Interviewer: The target is a recombinase family protein from Bacillus: MELKDKIKRVAIYLRKSRNNEGEETEETLAKHRKRLLDIAEKNNWESKLFQEVGSSMDENRPEYQKMIYEIKENLFDAVLSVNLARVTRDDAETPKFMSLLRQEDVLFITNSERIYDLEIQEDWQALKFTGFVK

The starting nanobody is: EVQLVESGGGVVQPGRSLRLSCAASGFTFSLYGMHWVRQAPGKGLEWIGNILGRGITDYNPSLKSLVTISRDDSTNTLYLQMNSLRAEDTAIYYCARNLVFGNYFYDDYELSWGKGTLVTVSS

A model of the two together, with the target as the first chain:
């Protein structure tokens, strides 16, 4: 049985990022949103969008906090995002987020459609590695 | 001692293809996932993708159509195939071994990187 066949409910997390050329445009954000929603639709997953509004410099991240709360309420089988760097902000937050996903049996999915199972040490190591680079 | 040595870089014209190699020694290569990362002049590190010890690959979506990662466990060699090269692909390309954790709390880890190979895409 493939891992993707176990997934029914997906939390989609979306925010703008910042690179050396500045903050992402609304057009780029919309392309990411469409990609992530299309992945969920293609797989017949129920999805809930947690999209941050405003500047990538805003430290409040209310949608992140809401998503974390709902993960703890066992409402999702997976989190889907562009990559881990779009979800967690620093080295202190990343292991807490990953530990929460492992604890709640929640998978992590990138917009490449790669599914990371954090019960598998090699997947944990690989996903964490991506957090060190953009 | 873990050693990773990249090769195959050089000057190449836009639109051409290039294959980079990473020779690994000092560890049991087949048991570890491997990553490719690059750094363009004046920019931060950019993750290209990986191939795990169990053979599964993942790629940076912005690069997915341009790159392919493979490995040959019999020769301890990691490969990066790059197609349709553009000037923006000019960078130092590094291979890296997947993280190795030294404790149960996952807060002590080892990163092993090569010295990199320069790719310059220029007409």
């Amino acid at each position: 049985m493939e891992l993707k066949d176990k997934i029914k409910r997906v939390a989609i997390y979306l925010r703008k990022s910042r690179n050396n050329e500045g903050e992402e445009t609304e057009e780029t954000l919309a392309k990411h949103r469409k990609r992530l929603l299309d992945i969920a639709e293609k797989n017949n997953w129920e999805s809930k969008l947690f999209q941050e509004v405003g500047s990538s410099m805003d430290e409040n991240r209310p949608e992140y906090q809401k998503m974390i709360y709902e993960i703890k309420e066992n409402l999702f089988d997976a989190v889907l995002s562009v990559n881990l760097a779009r979800v967690t902000r620093d080295d202190a937050e990343t292991p807490k987020f990953m530990s929460l996903l492992r604890q709640e049996d929640v998978l992590f999915i990138t917009n490449s459609e790669r599914i990371y199972d954090l019960e598998i040490q090699e997947d944990w190591q690989a996903l964490k590695f991506t957090g060190f680079v953009k | 001692e873990v050693q990773l040595v990249e090769s195959g870089g050089g000057v190449v014209q836009p639109g051409r293809s290039l294959r980079l190699s990473c020779a690994a020694s000092g560890f049991t290569f087949s048991l570890y996932g491997m990553h490719w990362v690059r750094q363009a002049p004046g920019k931060g590190l950019e993750w290209i993708g990986n191939i795990l010890g169990r053979g599964i690959t993942d790629y940076n979506p912005s690069l997915k159509s341009l790159v392919t990662i493979s490995r040959d466990d019999s020769t301890n060699t990691l490969y990066l195939q790059m197609n349709s090269l553009r000037a923006e692909d000019t960078a130092i390309y590094y291979c890296a071994r997947n993280l190795v954790f030294g404790n149960y709390f996952y807060d002590d880890y080892e990163l092993s990187w090569g010295k990199g190979t320069l790719v310059t895409v220029s007409s």

Designer: Every structure and binding effect here is a prediction, presumably a reasonable guess, and none is measured.

Interviewer: Numbering sequentially along each chain, the first design puts F101P and D107P in the binder's CDR3. What happens?

Designer: F101 rests against target W124 and Q125, while D107 has no stable partner. Computed binding goes down sharply, and no reliable pose emerges. Two prolines may distort the loop, besides removing an aromatic contact.

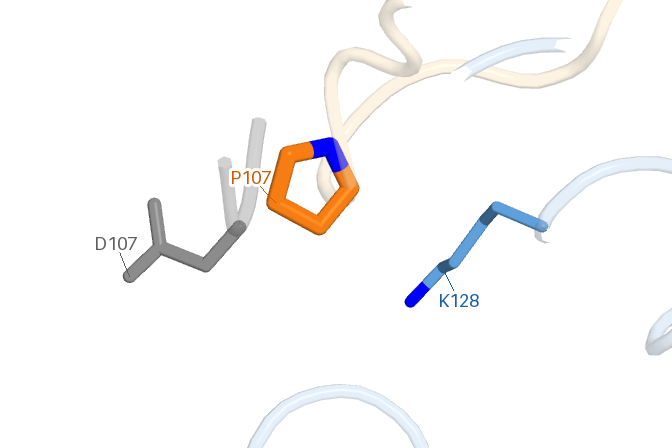
D107P overlaid on the parent pose near target K128, with the old side chain gray, the new one orange and the target blue. Throughout, dashed lines are the polar contacts of just the one model drawn; a bond that most other predictions lack is treated as absent in the text.

Interviewer: What about F101R with Y109G, also in CDR3?

Designer: This replaces the same phenylalanine, plus a tyrosine that grazes target F132. The design scores far below the parent sequence and cannot be placed with confidence. Losing the F101 ring may matter in both designs, though neither isolates it.

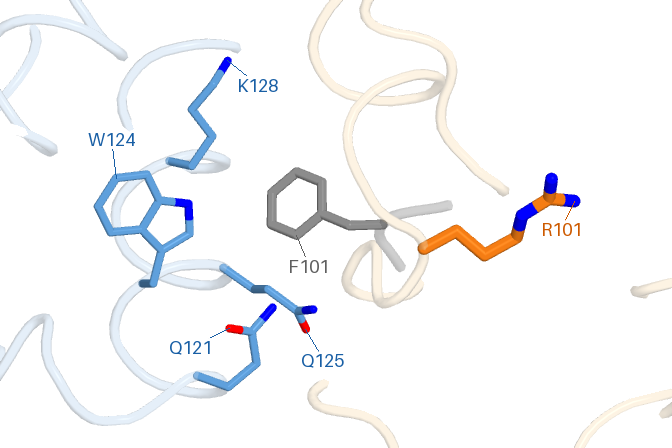
F101R beside target Q121, W124, Q125 and K128.

Interviewer: And D58K with Y106D?

Designer: D58 in CDR2 hydrogen-bonds to target S112 and Y116 and lies against target R114. Y106 in CDR3 makes no lasting contact. The predicted effect is strongly negative, leaving the pose uncertain. Lysine cannot accept hydrogen bonds as aspartate does, and probably repels that arginine.

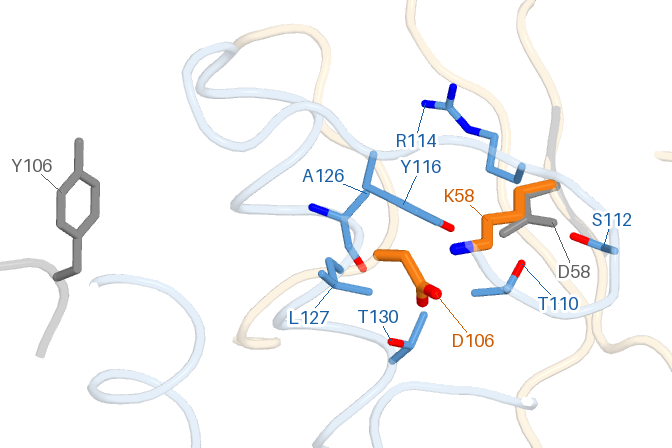
D58K and Y106D overlaid on the parent pose, with target residues including S112, R114 and Y116.

Interviewer: How do N98H and L111E fare?

Designer: Both sit in CDR3. N98 hydrogen-bonds to the backbone of target E122 and A126, and L111 leans on target F129 and F132. The design is far inferior by the score, with no dependable pose. Histidine may crowd the helix, and glutamate is a poor match for two phenylalanines.

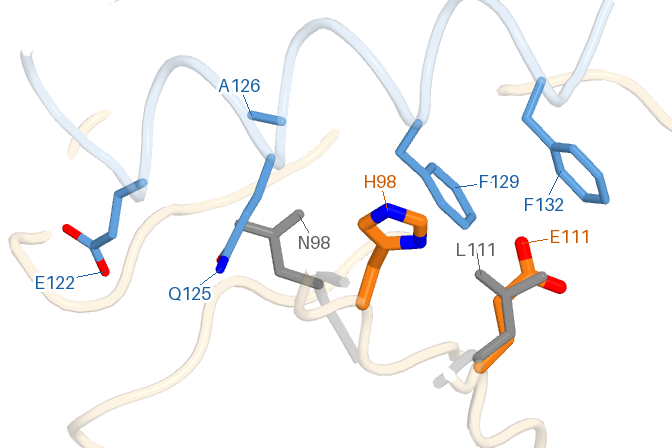
N98H and L111E with target E122, Q125, A126, F129 and F132.

Interviewer: What comes of G33Y and R54K?

Designer: The backbone of G33 in CDR1 hydrogen-bonds to target E122. R54 in CDR2 forms salt bridges with target E122 and D123, but sits near the like charge of target R114. Computed binding goes down steeply, and the placement is unresolved. Since lysine keeps the charge, I suspect tyrosine's bulk.

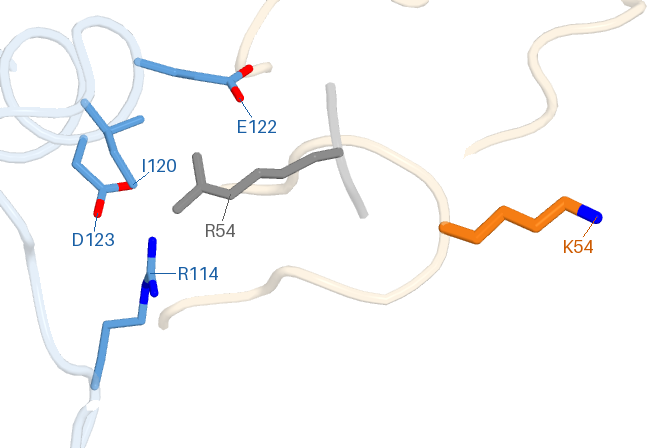
R54K overlaid on the parent pose near target R114, E122 and D123.

Interviewer: What do L52N and D108G do?

Designer: L52 in CDR2 touches target E122, while D108 in CDR3 has no regular contact. This design scores above the parent sequence, so both substitutions carry forward.

The pose shifts. N52 lies against target R114, binder N50 gains a hydrogen bond to target Y116, and binder D58 gains one to target T110. Binder R54 loses its salt bridges along with its unfavorable approach to target R114, and G108 stays unengaged. The benefit may come from a fuller polar network along the target's strand.

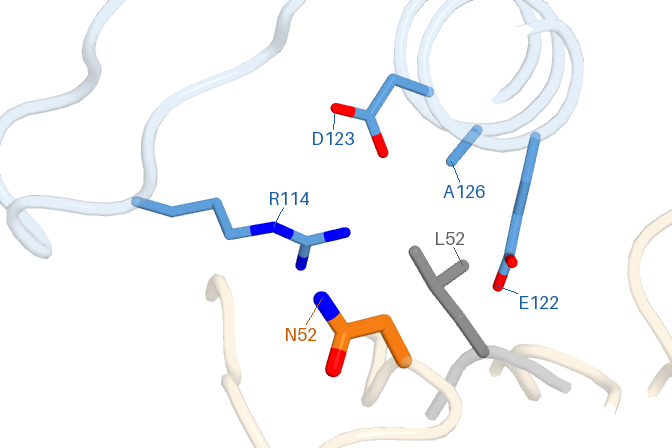
L52N among target R114, E122, D123 and A126.

Interviewer: How about G33I with Y106G?

Designer: G33 offers just its backbone bond to target E122, and Y106 still has no steady partner. Computed binding goes up, making this the parent sequence. I33 keeps the bond and adds packing against target E122 and A126, while G106 only brushes target W124 and K128. Isoleucine plausibly fills a space too small for tyrosine, although the glycine may contribute.

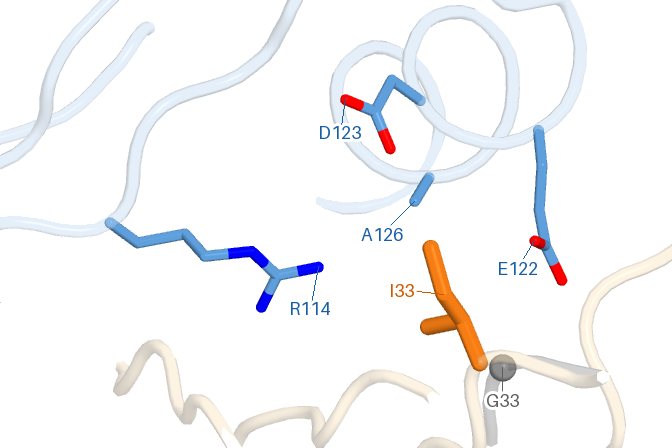
G33I with target R114, E122, D123 and A126.

Interviewer: What follows from N98A and D107W?

Designer: In this parent sequence, N98 bonds to the backbone of target E122 and touches target A126, and D107 has a salt bridge to target K128. The predicted effect is heavily negative. A98 meets target F129, but W107 finds no stable contact. Binder F105 also leaves target R102 and W124, and binder W113 leaves target F129. Removing two polar anchors probably unsettles the loop.

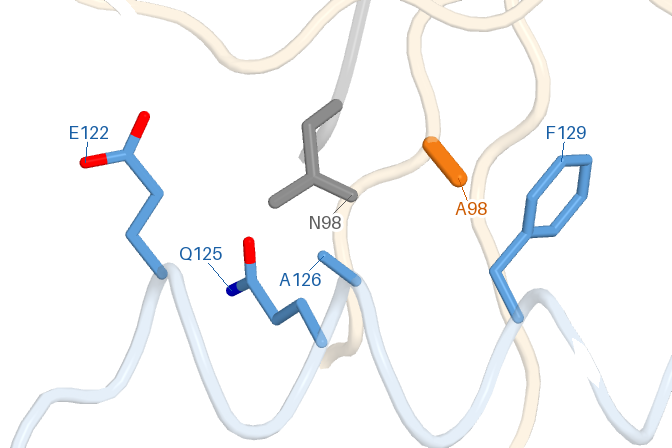
N98A beside target E122, Q125, A126 and F129.

Interviewer: And T57A with F105N?

Designer: T57 in CDR2 skims target S112 and R114, whereas F105 in CDR3 nestles against target R102, E119, Q121 and W124. The design is superior by the score and becomes the parent sequence.

A57 skims the same residues, and N105 has no persistent contact. Binder Y104 gains a backbone hydrogen bond to target K128, while binder D107 loses its salt bridge and binder Y109 loses target K128 and F129. The loop may settle more comfortably, but the contacts alone do not explain the gain.

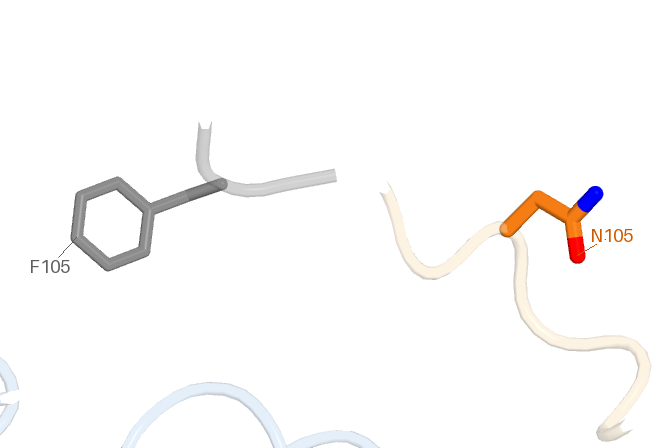
F105N with the earlier binder overlaid on the new pose and no target residue close enough to draw.

Interviewer: What happens with L31N and I56D?

Designer: L31 in CDR1 hardly reaches target E122. I56 in CDR2 both lies against target R114 and makes a backbone hydrogen bond to it. Computed binding is about unchanged, so the parent sequence stays. N31 remains marginal, D56 keeps the bond without the packing, and binder N60 gains a bond to the backbone of target K134. The gains and losses may cancel.

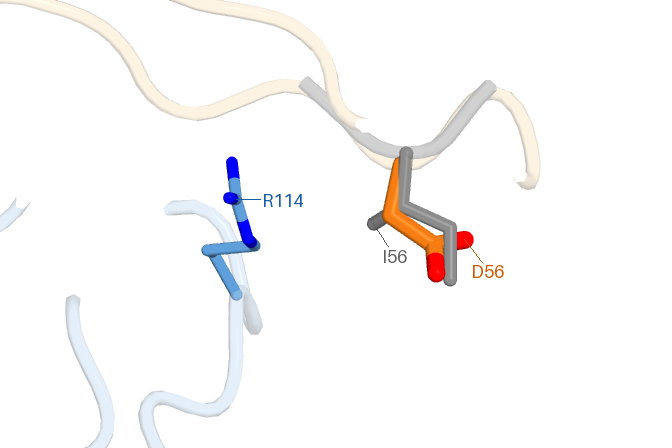
I56D next to target R114.

Interviewer: What about D58Y and Y59T in CDR2?

Designer: D58 now hydrogen-bonds to target T110, S112 and Y116, and the backbone of Y59 bonds to target S112. The design scores far below the parent sequence and lacks a trustworthy pose. Tyrosine, like lysine earlier, probably cannot replace a compact carboxylate serving several partners, although both designs include a second substitution.

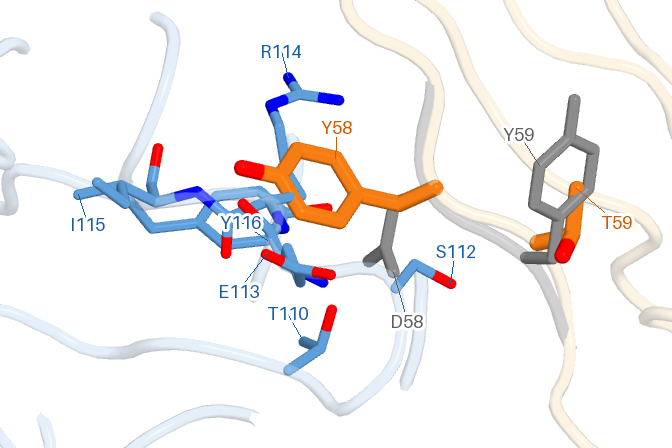
D58Y and Y59T overlaid on the parent pose along target T110, S112, R114 and Y116.

Interviewer: How does I33N with I51E turn out?

Designer: I33 sits against target E122 and A126, while I51 in CDR2 just grazes target R114. Computed binding goes down a long way, with no clear placement. Asparagine would give up nonpolar packing. Position 51 usually points into the nanobody's core, so a charge there could also disturb the fold.

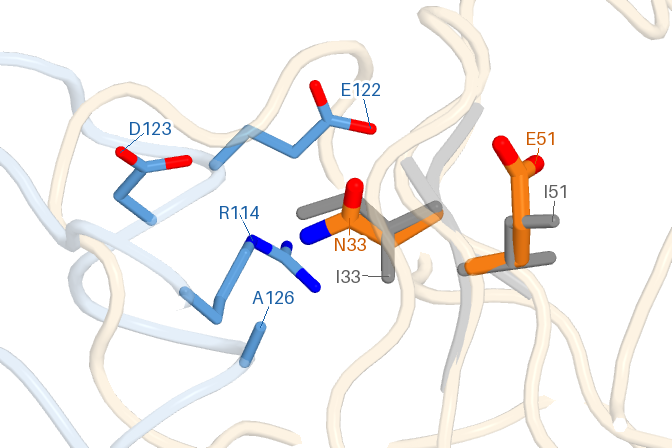
I33N and I51E overlaid on the parent pose near target R114, E122, D123 and A126.

Interviewer: And N98D with L99D in CDR3?

Designer: N98 bonds to the backbone of target E122, and L99 rests on target Q125. The predicted effect is severely negative, and no convincing complex emerges. Aspartate lacks asparagine's hydrogen-bond donor, and two new negative charges near that glutamate are probably repelled.

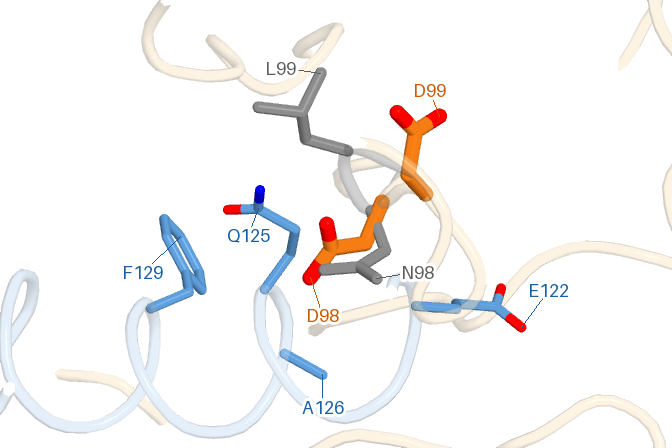
N98D and L99D overlaid on the parent pose with target E122, Q125, A126 and F129.

Interviewer: What do L31Y and Y104L bring?

Designer: L31 is at the fringe of target E122. Y104 in CDR3 meets target K128 through packing and a backbone bond. The design scores about level with the parent sequence and is not carried forward. Y31 stays peripheral, L104 contacts target Q121 and W124 with a backbone bond to the latter, and binder Y109 picks up target F132. The loop seems to exchange comparable contacts.

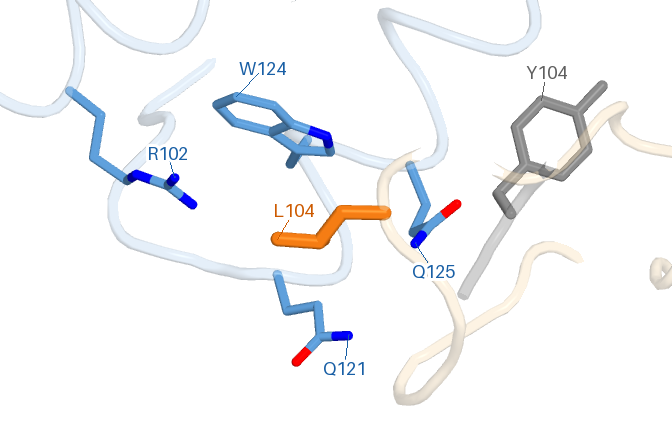
Y104L with the earlier binder overlaid on the new pose, near target R102, Q121, W124 and Q125.

Interviewer: How about Y32R with Y104W?

Designer: Y32 in CDR1 lightly touches target E122, and Y104 holds target K128 as before. The design is inferior by the score, so the parent sequence stands. R32 makes a salt bridge with target E122, and W104 spreads over target R102, E119, Q121 and W124, but binder L99 loses target Q125. The large ring may pull the loop out of place, though its effect cannot be separated from the arginine's.

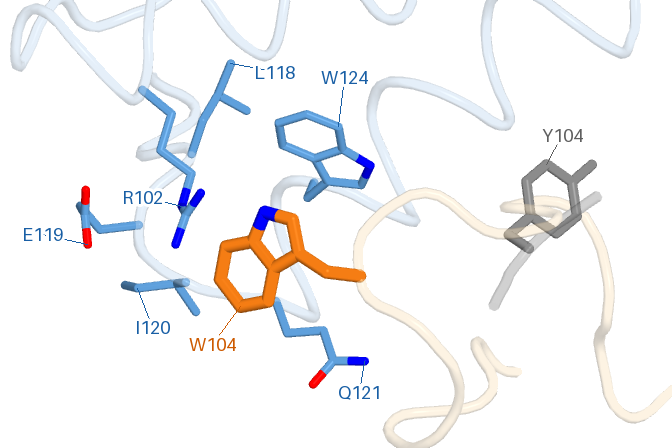
Y104W with the earlier binder overlaid on the new pose, near target R102, E119, Q121 and W124.

Interviewer: Which design is best overall?

Designer: The one carrying G33I, L52N, T57A, F105N, Y106G and D108G. It scores far above the start, and its interface is confidently predicted: EVQLVESGGGVVQPGRSLRLSCAASGFTFSLYIMHWVRQAPGKGLEWIGNINGRGIADYNPSLKSLVTISRDDSTNTLYLQMNSLRAEDTAIYYCARNLVFGNYNGDGYELSWGKGTLVTVSS

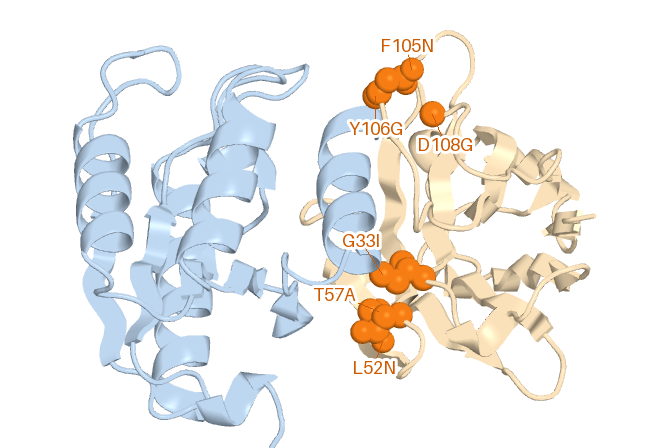
The whole final complex, with the target pale blue, the binder pale orange and side chains that differ from the start as orange spheres.

Interviewer: What does this target want from a binder?

Designer: Along the target's strand, the predictions favor compact polar side chains in CDR2. Binder D58 bonds to target T110, S112 and Y116, while asparagines at binder positions 50 and 52 engage target R114.

Against the target's helix, they favor a medium-sized nonpolar residue at binder position 33 and asparagine at 98, both meeting target E122 and A126. Binder H35, V37, W47, L111 and W113 give target F129 a largely hydrophobic surround, although only L111 is varied here. Binder position 31 appears tolerant, and 104 accepts leucine as well as tyrosine.

The predictions disfavor lysine or tyrosine at binder position 58, tyrosine or asparagine at 33, acidic residues at 51, 98, 99 or 111, and proline or arginine in place of F101. A large aromatic reaching target R102 and E119 brings no evident advantage. Because every substitution comes paired with another, each of these preferences remains an inference.